# Designing a minibinder for a DUF2591 protein

How can a binder cover exposed greasy side chains while satisfying the charges around them? That is the problem posed by this site on the DUF2591 domain-containing protein of Chelatococcus reniformis, where strands bearing aromatic residues run beside acidic loops. All structures and binding effects here come from computation, not experiment.

Target: MTSDPQALRATVEASRGPLDDETLGRVICAIMGVEFSRAPAWGSDKQIAVYGQHDSTPVWHGPRHLAPDVSIDAAVGLVERGRPGWRWVVDSDGMAALWSTDETGYAAGEEPCTSPALALIAALLRAKEAEHDA

Starting 72-residue binder: MDLEVSIEYDPEKEVAVVKIKKEEPPGLHIVEISREAGFASPEVIKELVEAVGDVDLAKYLLFAASKLLRKQ

Backbone model:
Amino acid sequence: MTSDPQALRATVEASRGPLDDETLGRVICAIMGVEFSRAPAWGSDKQIAVYGQHDSTPVWHGPRHLAPDVSIDAAVGLVERGRPGWRWVVDSDGMAALWSTDETGYAAGEEPCTSPALALIAALLRAKEAEHDA
Amino acid sequence: MDLEVSIEYDPEKEVAVVKIKKEEPPGLHIVEISREAGFASPEVIKELVEAVGDVDLAKYLLFAASKLLRKQ
């Protein structure tokens, strides 16, 4: 059972800065299509690892300040992993969209985010919402 | 030049109006995009693709219309 991507997107779009660690973990797992298990962090906020259920290998790990909710590069990495072959656009006003090359795949967040990284995450969650609605 | 494109906000309908004018053959396509339709509407994407003849351009215009709607 995965977290509700619509509720997660609402949280992301309402965020005024980086997500808390659990929300980040739930977001990454939802985007990757796995059920969230835990997001242990250590050294205060220096390192984090995100795990899905039944996995001993994290779906994402690294320094907290390079995580997808902070780093545009990391957020683009999630796009490439979660929607391989999709195109993406992001602007500095906190809006992003993703789309496939066929006529059907398009996703964008509903509200501007406080950063481009969060905007890409919101668009990814919107794409997951479309999967659940189909 | 094959296409002229404009995007304007209609405050009475609360939509973005995308106008696509072709000169060869002459034609005008008008696609109205509401806030809800602008995020995942297959019908709007289909209309835009038909108007501009290119999937990427159609989806970029949808993104641009969505940005205009957000500024309202």
């Amino acid at each position: 059972m995965t977290s509700d991507p619509q509720a997660l997107r609402a949280t992301v779009e309402a965020s005024r800065g980086p997500l808390d660690d659990e929300t980040l973990g739930r977001v990454i797992c939802a985007i990757m299509g796995v059920e969230f298990s835990r997001a242990p962090a250590w050294g205060s906020d220096k390192q984090i690892a995100v795990y899905g259920q039944h996995d001993s290998t994290p779906v994402w790990h690294g320094p907290r300040h390079l995580a997808p909710d902070v780093s545009i590069d990391a957020a683009v990495g999630l796009v490439e992993r979660g929607r391989p072959g999709w195109r993406w656009v992001v602007d500095s006003d906190g809006m992003a969209a993703l789309w496939s090359t066929d006529e059907t795949g398009y996703a964008a967040g509903e509200e501007p985010c406080t950063s481009p990284a969060l905007a890409l995450i919101a668009a990814l969650l919107r794409a997951k919402e479309a999967e659940h609605d189909a | 030049m094959d296409l002229e494109v404009s995007i304007e906000y209609d405050p009475e309908k609360e939509v973005a109006v995308v106008k696509i004018k072709k000169e060869e053959p002459p034609g005008l396509h008008i696609v109205e995009i509401s806030r809800e339709a602008g995020f995942a509407s297959p019908e709007v994407i289909k209309e835009l693709v038909e108007a501009v003849g290119d999937v990427d351009l159609a989806k970029y215009l949808l993104f641009a219309a969505s940005k205009l709607l957000r500024k309202q």

Mutations are always in the binder, and each round is compared with the parent, the best design so far.

## Round 1: phenylalanine 39 to valine, alanine 40 to tryptophan, lysine 46 to tyrosine, serine 66 to tryptophan

Problem: Loop residue Phe39 rests on target Gly109 and Glu110; the other three only graze the target. Does this aromatic-rich set help?

Solution: Predicted binding is reduced. Val39 and Trp40 meet target Tyr106, Tyr46 meets Thr104, and Trp66 hydrogen-bonds to Gly109's backbone. These contacts do not explain the loss.

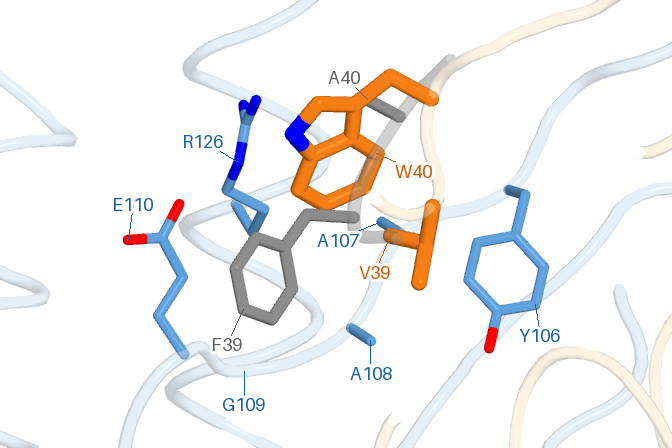
Phenylalanine 39 to valine and alanine 40 to tryptophan near target Tyr106 and Glu110, with old side chains gray, new ones orange and target residues blue. Only one of the repeated predictions is pictured each time, with dashes for its possible hydrogen bonds; the text counts only contacts that most of the models share.

## Round 2: arginine 35 to tryptophan, valine 55 to threonine, leucine 62 to lysine, phenylalanine 63 to tyrosine

Problem: Arg35 pairs with target Glu111. In the second helix, Val55 grazes a target loop, Leu62 touches Tyr106, and Phe63 covers Val89 and Met95 through Ala97. What follows?

Solution: Predicted binding is greatly reduced, and no reliable complex emerges. Adding polarity at greasy contacts may contribute, but no mutation is isolated.

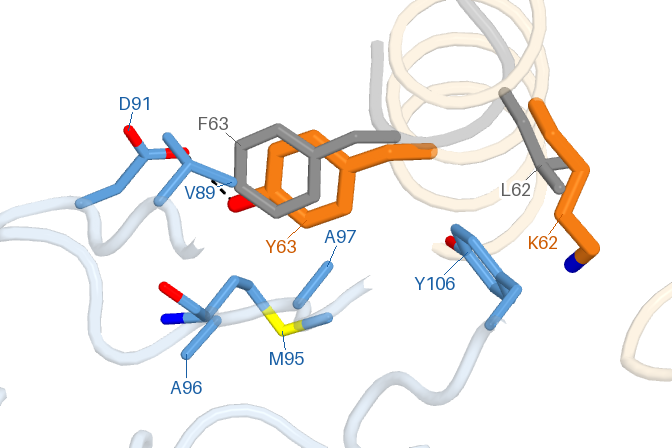
Phenylalanine 63 to tyrosine and leucine 62 to lysine near target Val89, Met95 and Tyr106.

## Round 3: glutamate 36 to lysine

Problem: Loop residue Glu36 has no lasting target contact. Does reversing its charge matter?

Solution: The mutant is predicted to bind far more weakly and cannot be placed confidently. The contacts offer no explanation.

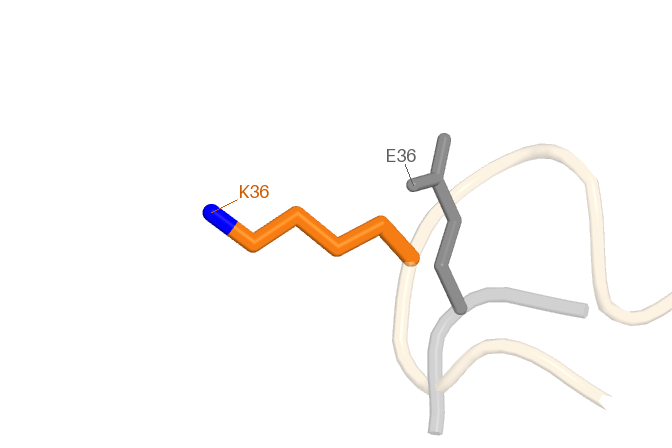
Glutamate 36 to lysine, with no target residue close enough to draw.

## Round 4: arginine 70 to phenylalanine

Problem: Near the second helix's end, Arg70 lies against target Met95 and hydrogen-bonds to Glu110's backbone. Can a ring substitute?

Solution: Predicted binding is essentially unchanged, so the parent stays. Phe70 touches Met95 and Glu110 through Pro112, perhaps offsetting the lost hydrogen bond.

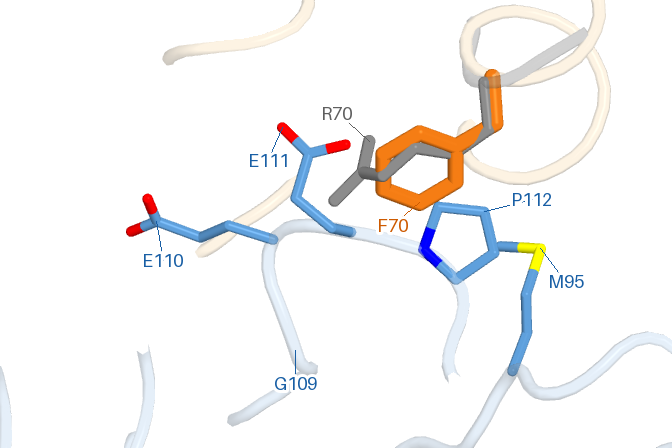
Arginine 70 to phenylalanine near target Met95, Glu110 and Pro112.

## Round 5: phenylalanine 39 to tyrosine, valine 55 to threonine, aspartate 56 to glutamate, lysine 67 to phenylalanine

Problem: Phe39 touches target Glu110, and Val55 grazes a loop. Asp56 and Lys67 form salt bridges with target Arg87 and Asp91, respectively. How does this set fare?

Solution: It is expected to hurt greatly, leaving the binding position uncertain. Removing one salt bridge and lengthening a partner in another could both contribute.

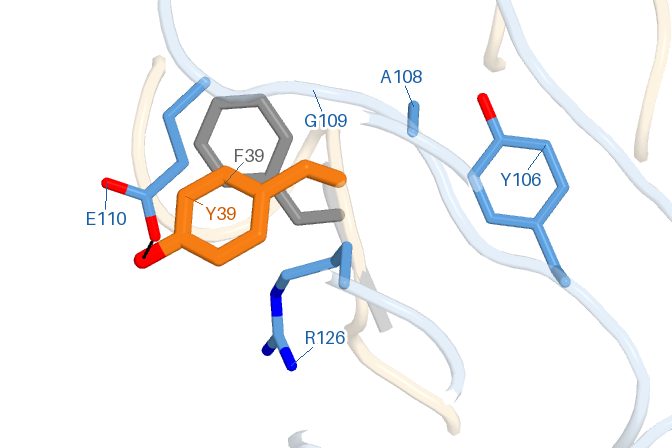
Phenylalanine 39 to tyrosine near target Tyr106 and Glu110.

## Round 6: aspartate 56 to tryptophan

Problem: Asp56, in the second helix, pairs with target Arg87 and hydrogen-bonds to Trp99. Does an aromatic suit these neighbors?

Solution: The mutation is predicted to impair binding severely, with no dependable complex. A bulky neutral ring probably cannot replace a small carboxylate serving both partners.

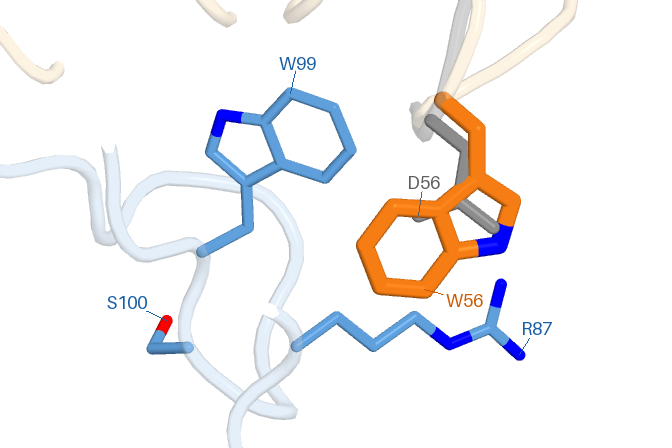
Aspartate 56 to tryptophan near target Arg87 and Trp99.

## Round 7: phenylalanine 39 to tryptophan

Problem: Phe39 lies against target Gly109 and Glu110. What does a larger ring do?

Solution: Predicted binding is about the same, and the parent stays. Trp39 only brushes target Tyr106 and Arg126, suggesting that the original ring's packing matters little.

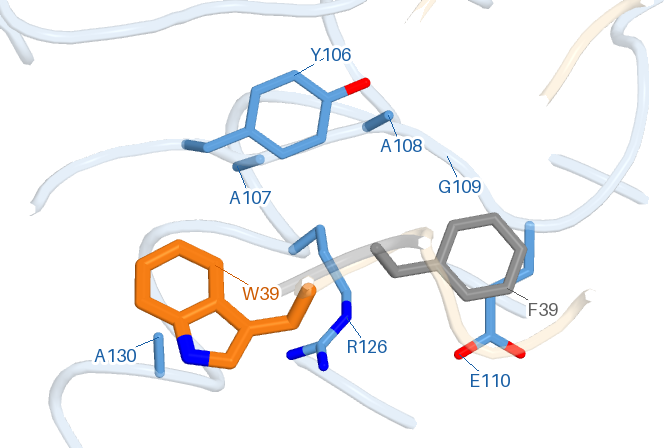
Phenylalanine 39 to tryptophan near target Tyr106 and Arg126.

## Round 8: phenylalanine 39 to leucine, valine 55 to arginine, phenylalanine 63 to methionine, arginine 70 to histidine

Problem: Phe39 and Arg70 touch target Glu110, Val55 grazes a loop, and Phe63 covers the Val89 patch. What happens?

Solution: The variant is predicted to bind much worse and has no convincing placement. Losing Phe63's flat ring is one possible cause among several.

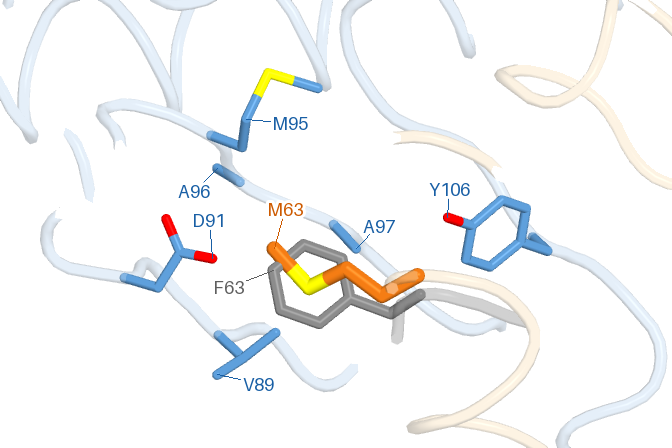
Phenylalanine 63 to methionine near target Val89, Met95 and Ala97.

## Round 9: arginine 35 to glycine

Problem: From its loop, Arg35 bonds to target Glu111 and Glu110's backbone. What does removing the side chain do?

Solution: Predicted binding is sharply reduced, without a reliable complex. This parent probably depends on those polar links, though glycine may also loosen the loop.

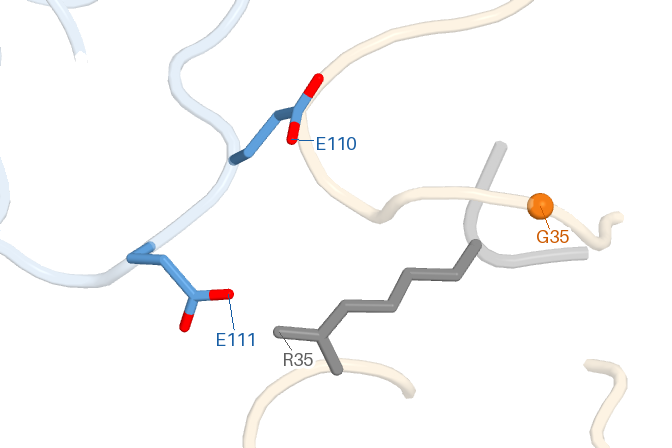
Arginine 35 to glycine, overlaid on the parent's pose, near target Glu110 and Glu111.

## Round 10: alanine 40 to lysine, lysine 46 to arginine, tyrosine 60 to alanine, arginine 70 to aspartate

Problem: Ala40 and Lys46 skim the target, Tyr60 packs against target Trp99, and Arg70 meets Met95 and Glu110. Does this combination help?

Solution: It is expected to hurt badly, and no trustworthy complex forms. Uncovering Trp99 and placing an acid beside Glu110 are both plausible costs.

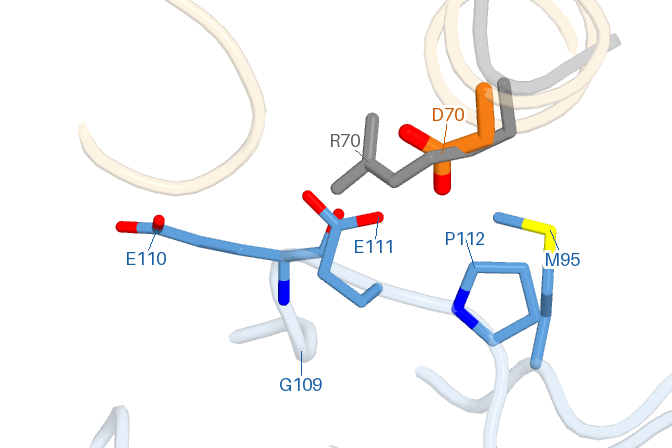
Arginine 70 to aspartate, overlaid on the parent's pose, near target Met95, Glu110 and Glu111.

## Round 11: phenylalanine 39 to lysine

Problem: Phe39 rests on target Gly109 and Glu110. How does a flexible, positive side chain compare?

Solution: Predicted binding is improved, and this becomes the parent. Lys39 lies against Glu110, while binder Lys67 leaves Met95. Positive charge may suit this acidic region, although Lys39 shows no salt bridge.

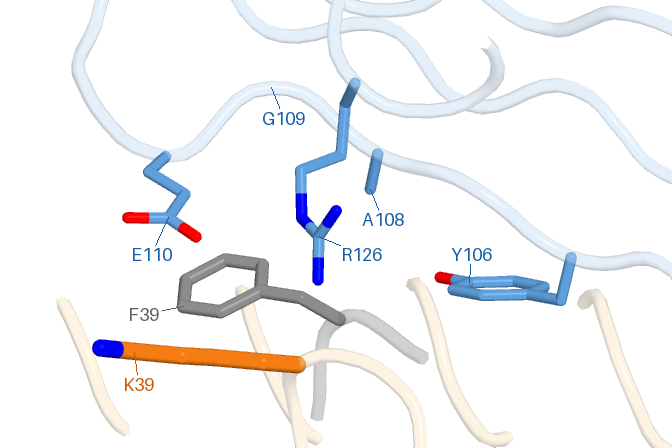
Phenylalanine 39 to lysine near target Gly109 and Glu110.

## Round 12: valine 31 to isoleucine, serine 34 to proline, glutamate 36 to lysine, lysine 59 to glycine

Problem: The first three make no lasting target contact. Lys59, in the second helix, touches target Trp99, Glu103 and Tyr106 and hydrogen-bonds to the backbone of Ser100, Asp102 and Gly105. What results?

Solution: The variant is predicted to bind more tightly, and all four mutations carry forward. Gly59 makes little contact, but binder Val55 gains a backbone hydrogen bond to Trp99, and Lys39 gains one to target Ala108. The binder may settle differently, though no mutation can take sole credit. Lys36, unfavorable alone, is tolerated in this setting.

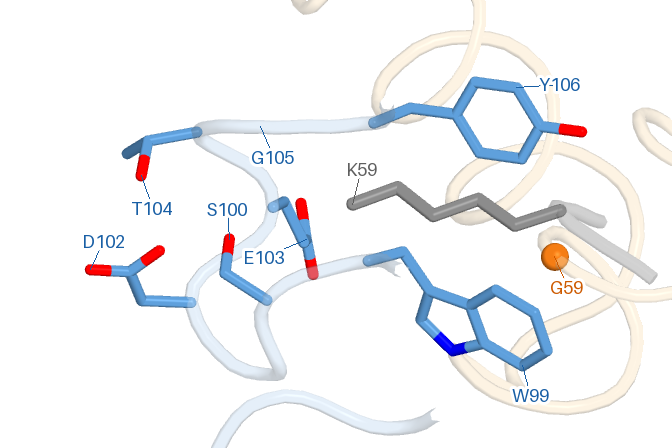
Lysine 59 to glycine near target Trp99, Ser100 and Tyr106.

## Round 13: arginine 70 to phenylalanine

Problem: Arg70 now touches target Met95 and Pro112, bonds to Glu110's backbone and pairs with Glu111. How does the ring fare in this parent?

Solution: It is predicted to impair binding. Phe70 packs against Met95 and Glu110 without polar bonds, and binder Lys39 loses its hold on Ala108 and Glu110. Unlike in round 4, the mutation removes a salt bridge, which may explain the difference.

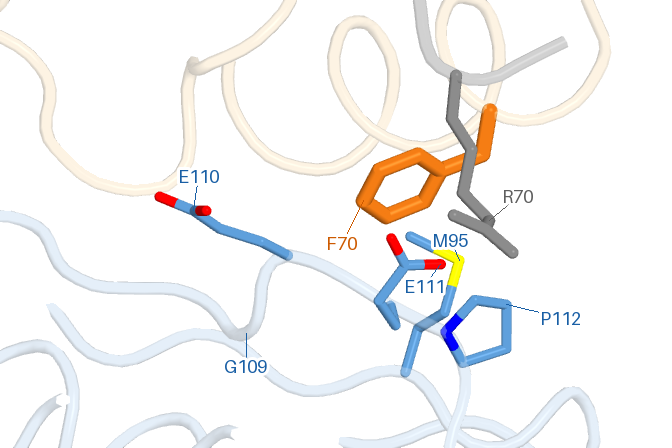
Arginine 70 to phenylalanine near target Met95 and Glu111.

## Round 14: glycine 38 to glutamine

Problem: Loop residue Gly38 brushes target Tyr106 and Ala108. Does a side chain help?

Solution: The mutant is predicted to bind more weakly. Gln38 adds no contact, while binder Phe63 and Arg70 lose polar bonds to the target. Glycine may permit a loop shape that seats the binder better.

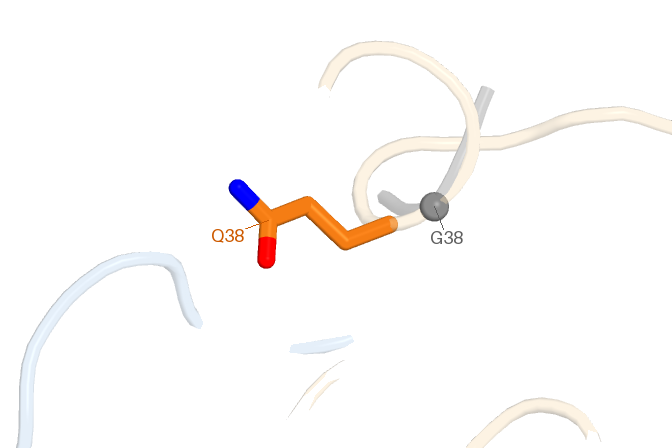
Glycine 38 to glutamine, with no target residue close enough to draw.

## Round 15: lysine 36 to aspartate, proline 42 to glutamate, glycine 59 to lysine, alanine 64 to glutamate

Problem: Lys36 and Ala64 lack steady contacts, Pro42 touches target Thr104, and Gly59 skims Trp99 and Tyr106. What do these charges do?

Solution: Predicted binding is greatly reduced. Lys59 regains its hydrogen bonds and Glu42 still touches Thr104, but binder Lys39 and Val49 lose contacts. The added acids may be repelled by this acidic surface.

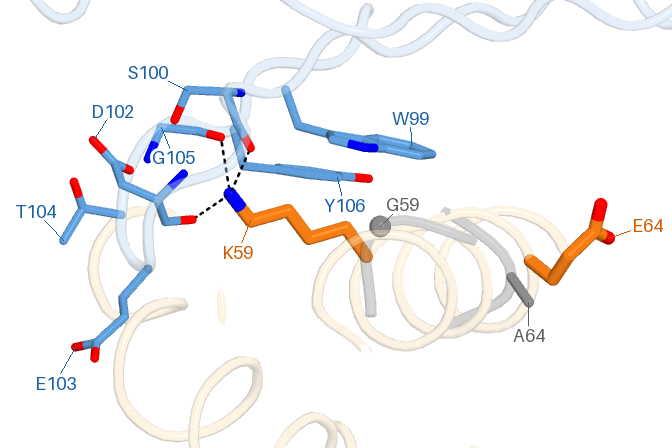
Glycine 59 to lysine and alanine 64 to glutamate, with target Trp99, Asp102 and Tyr106.

## Round 16: isoleucine 45 to tyrosine

Problem: Ile45, in the first helix, touches target Tyr106. Does a larger, hydroxyl-bearing ring fit?

Solution: The mutation is predicted to improve binding and is kept. Tyr45 packs against target Trp99, Glu103, Gly105 and Tyr106 and hydrogen-bonds to Ser100's backbone. It plausibly fills space vacated by Lys59, outweighing the polar bonds that binder Lys39 and Arg70 lose.

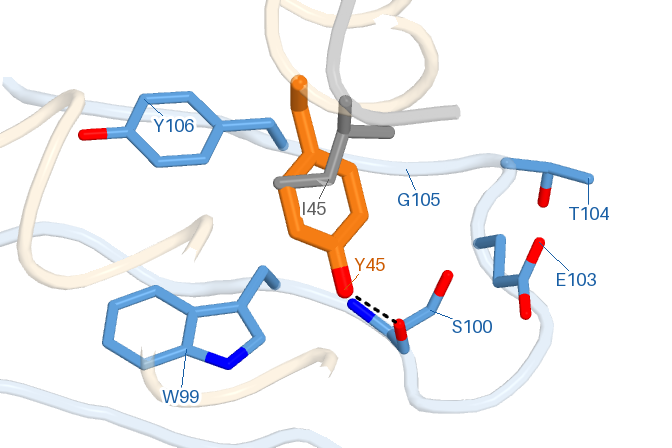
Isoleucine 45 to tyrosine near target Trp99, Ser100 and Tyr106.

## What the target wants

The best design combines rounds 11, 12 and 16. It has a confidently modelled interface and is predicted to bind far better than the start.

Final binder: MDLEVSIEYDPEKEVAVVKIKKEEPPGLHIIEIPRKAGKASPEVYKELVEAVGDVDLAGYLLFAASKLLRKQ

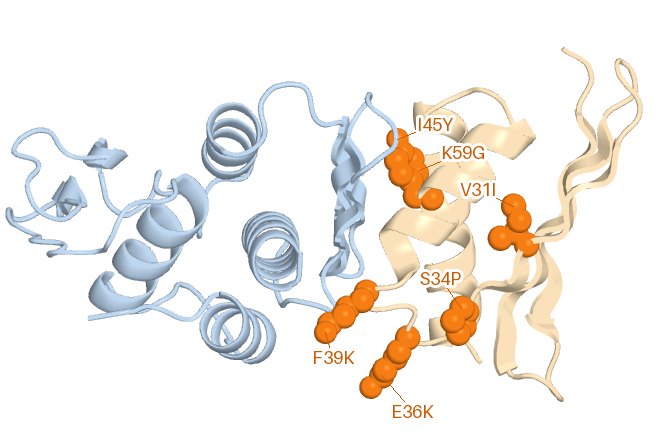
The final complex, with the target pale blue, the binder pale orange and mutated side chains as orange spheres.

The predictions favor a hydrophobic center: binder Phe63 over target Val89 and Met95, Tyr60 on Trp99, Leu62 on Tyr106, and Tyr45 packing against both target aromatics, with glycine at 59 apparently leaving room. Positions 60, 62 and 63 are never mutated alone, so their requirements are less certain.

Around that center, they favor complementary charges: binder Asp56 against target Arg87, Lys67 against Asp91 and Asp93, and Lys39, which finishes beside Asp133. Arg35 and Gly38 are worth keeping, as is Arg70, although Arg35 makes no steady final contact. The predictions discourage bulk at 56 and, more tentatively, extra acids or polar replacements in the hydrophobic center.